Student: The target is a PH domain-containing protein, or one domain of it: MEQQIEAKLTGTDSTIDGTLEPIAYGNFTKAYEFKSVDGTLHLIIAQEADGGWIRLTGTEPYLSSWIDELAAQVG

The starting antibody Fv is: VH: QVQLVQSGAEVKKPGASVKVSCKASGYTFTRSFFVWVRQAPGQGLEWMGDLLGSSGRTFYSENFKGRVTMTRDTSTSTVYMELSSLRSEDTAVYYCARSDVDYRGRLHWGQGTLVTVSS VL: DIQMTQSPSSLSASVGDRVTITCQASQDIYNFVSWYQQKPGKAPKLLIYYASSLEDGVPSRFSGSGSGQDYTLTISSLQPEDFATYYCLQLYRPPFTFGQGTKLEIK

Structure prediction before any mutation:
Amino acid sequence: MEQQIEAKLTGTDSTIDGTLEPIAYGNFTKAYEFKSVDGTLHLIIAQEADGGWIRLTGTEPYLSSWIDELAAQVG
Amino acid sequence: QVQLVQSGAEVKKPGASVKVSCKASGYTFTRSFFVWVRQAPGQGLEWMGDLLGSSGRTFYSENFKGRVTMTRDTSTSTVYMELSSLRSEDTAVYYCARSDVDYRGRLHWGQGTLVTVSS
Amino acid sequence: DIQMTQSPSSLSASVGDRVTITCQASQDIYNFVSWYQQKPGKAPKLLIYYASSLEDGVPSRFSGSGSGQDYTLTISSLQPEDFATYYCLQLYRPPFTFGQGTKLEIK
């Protein structure tokens, strides 16, 4: 079952469009991979046991607000 | 000055366990991603597993099949790797390495700990 | 699991030579690769992270490049202190995996 969703991040001048896909990443129960349509931005995020979200890997540099934006979209 | 300082060399017999320590000074421990890697004599590097400093969450290589345990002590900024049921092929230098959780490919390494397993 | 195939396994080169070392991943790893130098009896030392970013304090003769599955470490003008074994490491997905290493000997 493919659970990709369209996702958006807030860029400086425009929306960054991409896809957000649930993935297996180590032993995290919730991990997601964001890939922008233009291929320039890639983020893997996961939820810690306390409910907080962290970036596991991805494009550097990034805005920490993007983690919160993606977390809100996985809801 | 940031650094990782590991415990000293150990000589063990087959069937024993070893616990290697890695003290991380100068780092924010809860911002740390720790990796354990070993290197047998004359061989390449082998990833053993990793540990998040913030939560203690671990992920272990299948190659060790429950023989490895990684733990932390946040009060001393120290991570540990314990390998049980030692065999002669476990003779290796064991490294800890650390990065910030947001730059996981940017690993900096401890000095290594030689563990020799012989009868 | 993502396999990293590093080549060559060893090479000999002269001071001043341009040296290239490659790693091929078994799938796209999206630049999540780092390169390490290891001298005998010493811990690995970070050279390059995120495929092409040079670590602070590493000489500019070292560079990284590539994309997708294919990545390269280049030493533009080999120096005597560059005698070492070089490793790539993928950090895209666990289990994280190293290339088998390239032993660089200076002739």
């Amino acid at each position: 079952m493919e659970q990709q969703i369209e996702a958006k991040l807030t860029g400086t001048d425009s929306t960054i469009d991409g896809t957000l896909e649930p993935i297996a990443y180590g032993n995290f129960t919730k991990a997601y991979e964001f890939k922008s349509v233009d291929g320039t931005l890639h983020l893997i995020i996961a939820q810690e046991a306390d409910g907080g979200w962290i970036r596991l890997t991805g494009t550097e540099p990034y805005l920490s607000s993007w983690i919160d934006e993606l977390a809100a979209q996985v809801g | 000055q940031v650094q990782l300082v590991q415990s000293g060399a150990e000589v063990k017999k087959p069937g024993a366990s070893v616990k290697v320590s890695c003290k991380a000074s100068g780092y924010t421990f809860t911002r740390s991603f720790f990796v354990w890697v070993r290197q047998a004599p004359g061989q390449g590097l082998e990833w053993m597993g990793d540990l998040l400093g913030s939560s203690g969450r671990t992920f272990y290589s299948e190659n060790f099949k429950g023989r490895v345990t990684m733990t932390r002590d946040t009060s001393t900024s120290t991570v540990y790797m314990e390998l049980s049921s030692l065999r002669s092929e476990d003779t290796a230098v064991y490294y800890c390495a650390r990065s910030d959780v947001d730059y996981r490919g940017r690993l900096h390494w401890g000095q290594g700990t030689l563990v020799t397993v012989s009868s | 699991d993502i396999q990293m195939t590093q080549s060559p396994s060893s090479l000999s080169a002269s001071v001043g030579d341009r040296v290239t070392i490659t790693c091929q991943a078994s799938q796209d790893i999206y630049n999540f690769v780092s390169w390490y130098q290891q001298k005998p009896g010493k811990a690995p030392k970070l050279l390059i992270y995120y495929a092409s970013s040079l670590e602070d304090g590493v000489p500019s003769r070292f560079s990284g490049s590539g994309s997708g599955q294919d990545y390269t470490l280049t030493i533009s003008s080999l120096q005597p202190e560059d005698f070492a074994t070089y490793y790539c490491l993928q950090l895209y997905r666990p289990p994280f995996t190293f290339g088998q290493g390239t032993k660089l000997e200076i002739k």

Where do they meet?

Tutor: Every contact and outcome here is predicted from modeled complexes, not measured. Numbering runs sequentially along each chain. Heavy-chain CDR-H2 meets target G26 to F28 and E48, while CDR-H3 reaches target R55, L56, E60 and Y62. The light chain covers target Y25, E33, K35, H42, I44 and T57 to T59.

Student: Light-chain F to R at position 32, Y to K at position 92 and F to M at position 96 would impair recognition. True?

Tutor: True, as predicted. Light-chain F32 and Y92 pack around target H42, while light-chain F96 grazes target Y25. Losing those rings may be the cost, but the variant cannot be placed reliably, so its contacts are unknown.

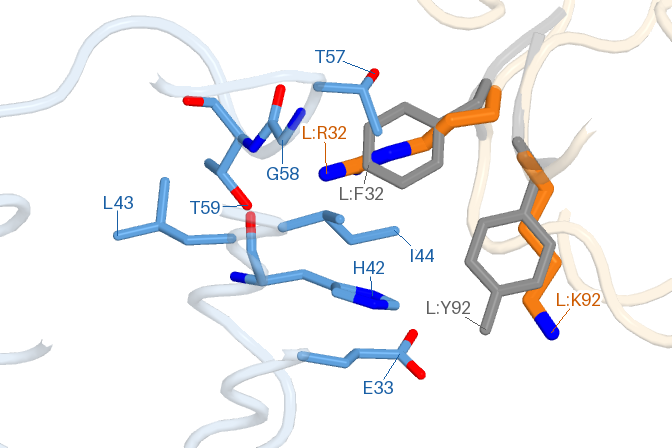
Light-chain Y to K at position 92 and F to R at position 32, overlaid on the earlier pose, with old side chains gray, new ones orange and target residues, including E33, H42 and I44, blue. Throughout, dashed lines are the polar contacts of just the one model drawn; some don't hold up in repeat predictions, and the text doesn't count them.

Student: With heavy-chain G to Q at position 105, would the binder lose grip?

Tutor: No, its predicted grip tightens, making this the working design. Neither residue steadily touches the target, so the effect may be indirect. Heavy-chain R57 gains a salt bridge to target E48, although light-chain Y50 loses target T59.

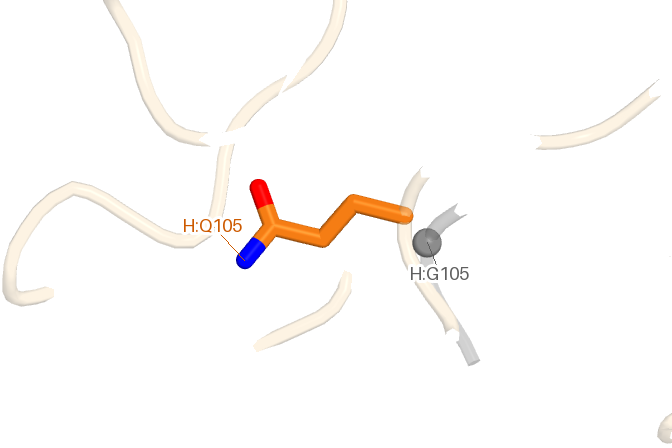
Heavy-chain G to Q at position 105, with no target residue close enough to draw.

Student: Do heavy-chain F to W at position 59 and light-chain N to G at position 31 make a better or worse binder?

Tutor: A far better one in the model, and both join the working design. The phenylalanine packs against target G26 and N27; the larger tryptophan spans target Y25, G26 and F28, plausibly suiting that aromatic loop. Light-chain position 31 has no steady contact either way, but its contribution cannot be separated.

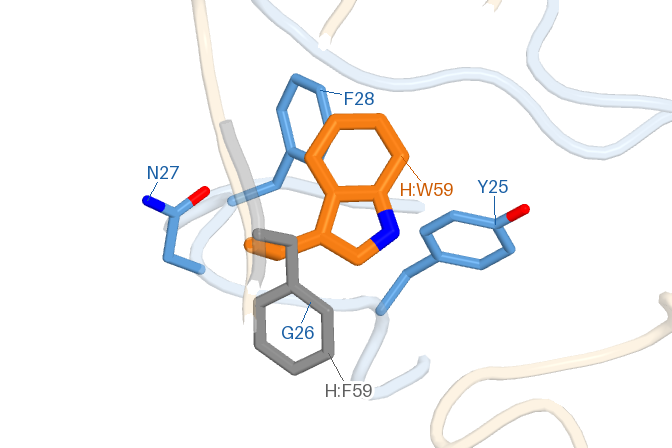
Heavy-chain F to W at position 59, beside target Y25 to F28.

Student: What is your estimate for heavy-chain W to M at position 59, with light-chain Y to Q at position 30 and Y to H at position 50?

Tutor: Binding weakens greatly, by this estimate. Methionine loses target F28, glutamine keeps target H42 but loses K35, and histidine merely brushes target E60 where tyrosine lay against T59. Each shrinks or removes a ring, and any could contribute.

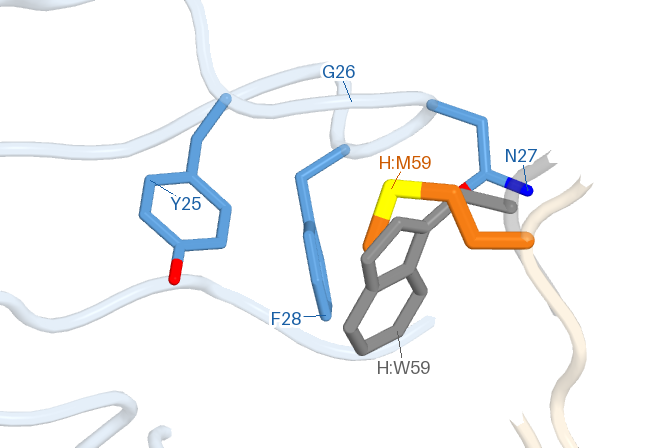
Heavy-chain W to M at position 59, beside target Y25 to F28.

Student: Does light-chain Y to S at position 92 leave affinity intact?

Tutor: No, predicted affinity drops sharply. This CDR-L3 tyrosine hydrogen-bonds to target E33 and packs against E33, H42 and I44. Serine keeps a hydroxyl but seems too short for either job, only skimming the surface.

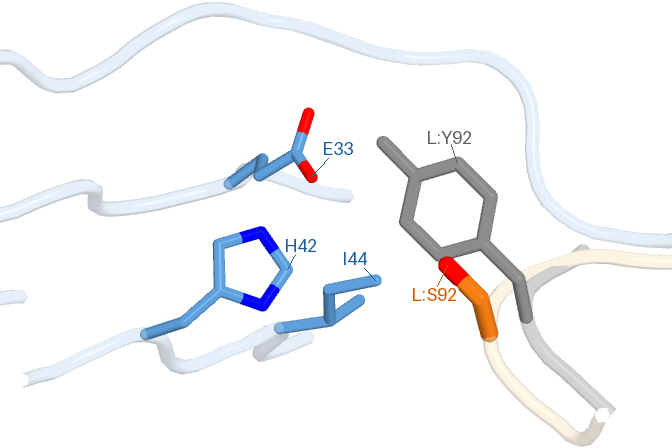
Light-chain Y to S at position 92, with target E33, H42 and I44.

Student: Do heavy-chain W to F at position 59 and Y to G at position 103, plus light-chain F to N at position 32, strengthen or weaken binding?

Tutor: They are predicted to weaken it greatly. Phenylalanine loses target Y25 and F28, while glycine replaces a tyrosine that only grazes target E60. Asparagine hydrogen-bonds to target H42 and T57 but covers less surface. New polar bonds apparently cannot repay the combined losses.

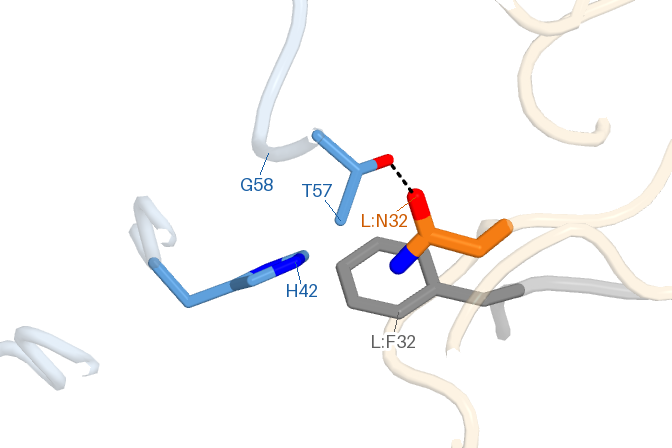
Light-chain F to N at position 32, with target H42, T57 and G58.

Student: Heavy-chain G to A at position 53 would impair recognition. True?

Tutor: Not true; predicted recognition stays steady. Neither residue holds the target, though heavy-chain R104 gains a hydrogen bond to target Y25. The working design keeps glycine.

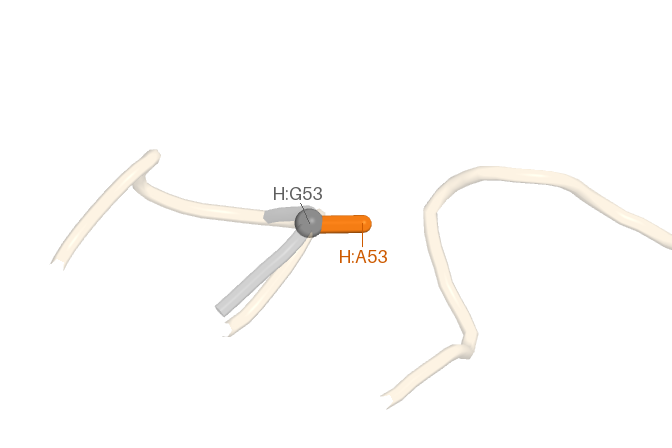
Heavy-chain G to A at position 53, with no target residue nearby.

Student: Would that same replacement loosen the grip alongside light-chain Y to H at position 49?

Tutor: No, the modeled grip stays about the same. Alanine still makes no steady contact, and the framework histidine just brushes target E60, which the tyrosine does not engage. Neither is kept.

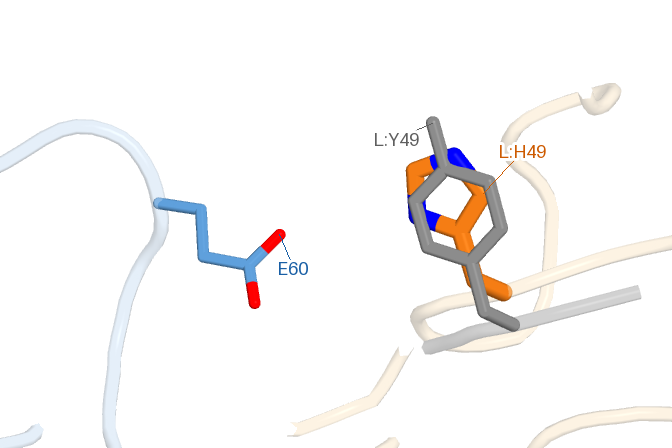
Light-chain Y to H at position 49, near target E60.

Student: Is the binder better or worse with heavy-chain Y to D at position 103 and light-chain P to L at position 94?

Tutor: Worse, by prediction. Aspartate turns a glancing contact with target E60 into neighboring negative charges, which probably repel. Leucine rests on target Y25 as proline does, but heavy-chain W59 loses target Y25 and G26. Either replacement could be responsible.

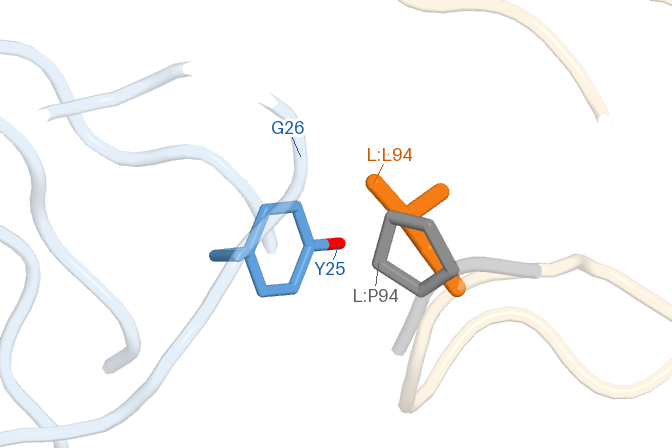
Light-chain P to L at position 94, with target Y25 and G26.

Student: Does light-chain S to N at position 53 strengthen, weaken or preserve binding?

Tutor: It is expected to preserve it. Neither side chain at this CDR-L2 position steadily reaches the target, and the working design is unchanged.

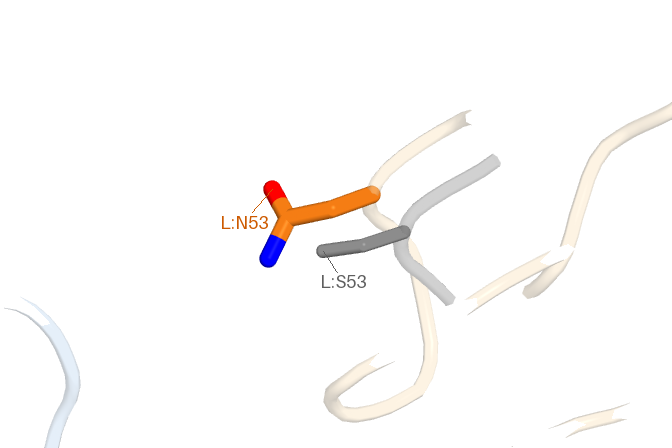
Light-chain S to N at position 53, with no target residue nearby.

Student: Is affinity intact with heavy-chain G to A at position 53, plus light-chain S to N at positions 52 and 53?

Tutor: Yes, computed affinity is intact. All three positions lack lasting target contacts before and after, which probably explains their tolerance. The variant is not adopted.

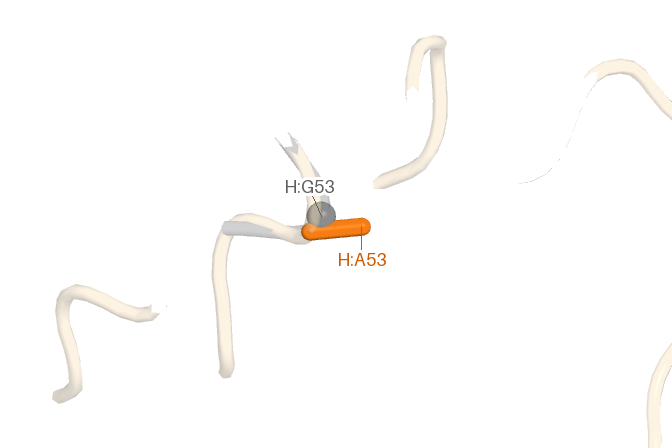
Heavy-chain G to A at position 53, with no target residue in range.

Student: Do heavy-chain R to L at position 57, with light-chain F to K at position 32 and P to L at position 94, strengthen or weaken binding?

Tutor: They are predicted to weaken it severely. Leucine cannot reproduce the arginine's hydrogen bond to target N27 or salt bridge to E48, and the rings against target H42 and Y25 are removed. With no dependable pose, this explanation is tentative.

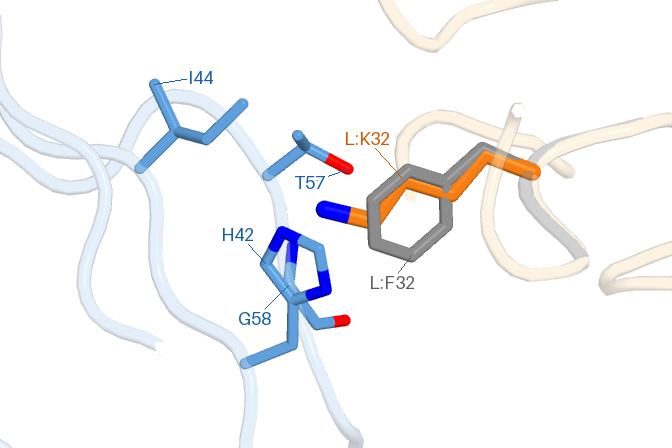
Light-chain F to K at position 32, overlaid on the earlier pose near target H42, I44, T57 and G58.

Student: Light-chain Y to I at position 92 would impair recognition. True?

Tutor: True, predicted recognition suffers badly. Isoleucine retains target I44 but loses E33 and H42. Taken with serine, this suggests that neither hydrophobic bulk nor a hydroxyl suffices alone; tyrosine supplies both, with reach.

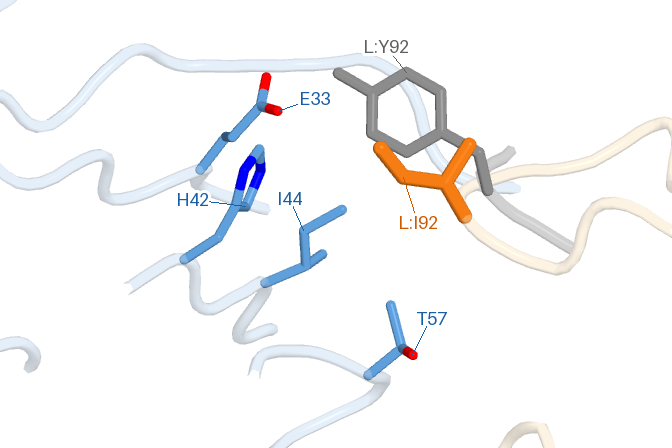
Light-chain Y to I at position 92, with target E33, H42, I44 and T57.

Student: Would the binder lose grip with heavy-chain T to F at position 58, plus light-chain Y to H at position 49 and S to N at position 53?

Tutor: No, the modeled grip tightens, and all three enter the working design. Phenylalanine keeps threonine's backbone hydrogen bond to target N27, histidine grazes target E60, and asparagine has no steady partner. These contacts do not explain the gain.

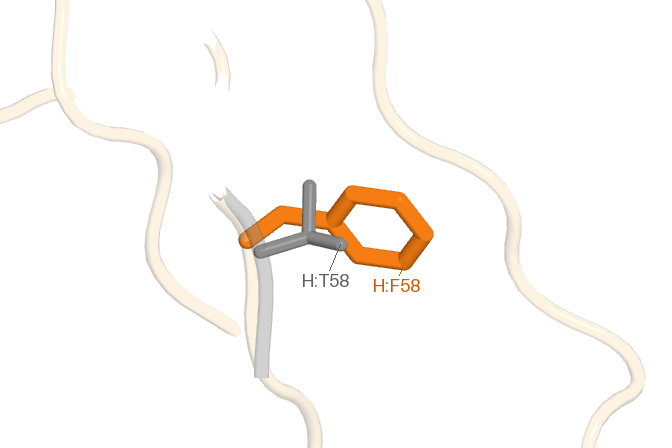
Heavy-chain T to F at position 58, with no target residue drawn.

Student: Do heavy-chain R to Q at position 57, W to F at position 59 and R to L at position 104 make it better or worse?

Tutor: Far worse, in the prediction. Glutamine loses the bonds to target N27 and E48, and phenylalanine covers only target G26. Leucine rests against target L56 but gives up arginine's hydrogen bonds to target Y25, L56 and E60. Their separate costs are unknown.

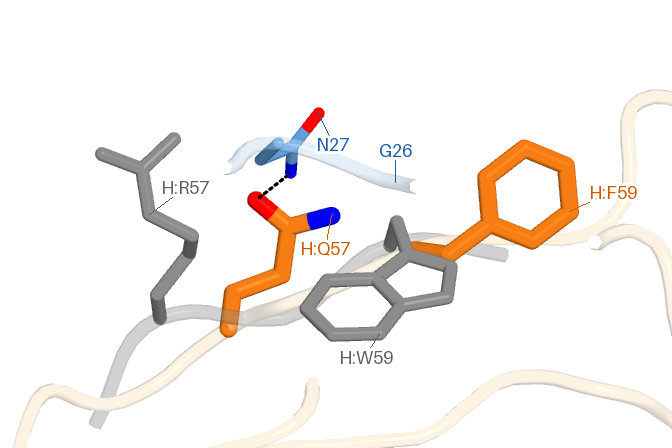
Heavy-chain R to Q at position 57 and W to F at position 59 near target G26 and N27, with the old binder overlaid on the new pose.

Student: What is your estimate for heavy-chain R to L at position 57 and D to N at position 102, with light-chain Y to H at position 92?

Tutor: Much weaker binding is expected. Leucine keeps only target F28, losing N27 and E48, while asparagine preserves aspartate's contacts with target Y62. Histidine still hydrogen-bonds to target E33 but lacks tyrosine's packing. The leucine and histidine seem the likelier causes, though neither is isolated.

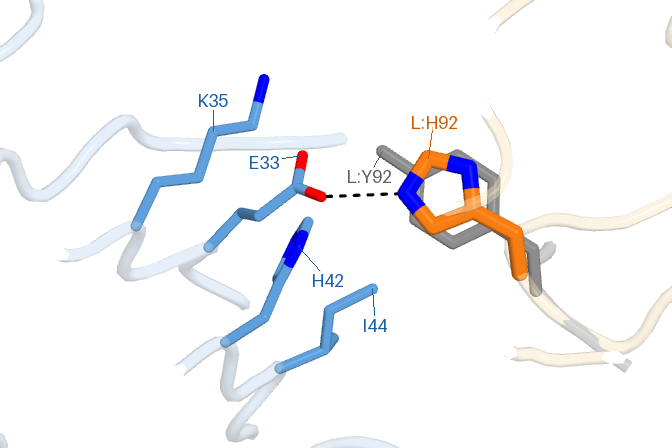
Light-chain Y to H at position 92, with target E33, K35, H42 and I44.

Student: Which design is best overall?

Tutor: The working design with heavy-chain F58, W59 and Q105 and light-chain G31, H49 and N53. It is predicted to bind far better than the start, with moderate confidence in its interface: VH: QVQLVQSGAEVKKPGASVKVSCKASGYTFTRSFFVWVRQAPGQGLEWMGDLLGSSGRFWYSENFKGRVTMTRDTSTSTVYMELSSLRSEDTAVYYCARSDVDYRQRLHWGQGTLVTVSS VL: DIQMTQSPSSLSASVGDRVTITCQASQDIYGFVSWYQQKPGKAPKLLIHYASNLEDGVPSRFSGSGSGQDYTLTISSLQPEDFATYYCLQLYRPPFTFGQGTKLEIK

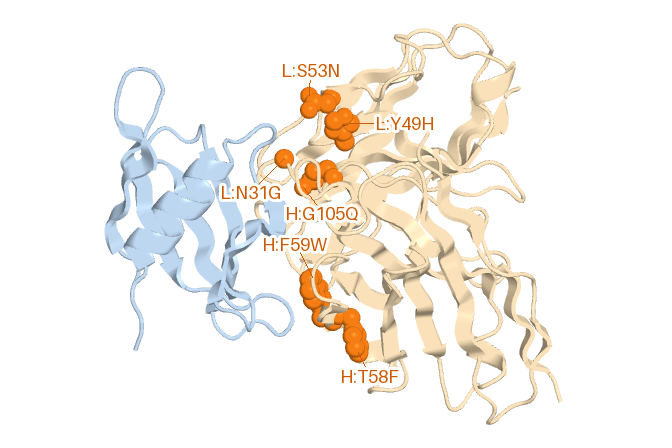
The final complex, with the target pale blue, the binder pale orange and side chains that differ from the start as orange spheres.

Student: What does this target want from a binder?

Tutor: Most clearly, the predictions favor light-chain Y92, whose ring and hydroxyl engage target E33, H42 and I44. Evidence from combined replacements also favors aromatic light-chain Y30 and F32 around target H42, and broad heavy-chain W59 across target Y25 to F28. It likewise supports long hydrogen-bond donors: heavy-chain R57 toward target N27 and E48, and heavy-chain R104 toward target Y25 and L56. Heavy-chain Q105 helps on its own and ends up bonding to target T57.

The predictions argue against shrinking those rings, removing those arginines or, more tentatively, placing an acid beside target E60. Heavy-chain position 53 and light-chain positions 52 and 53 tolerate modest replacements.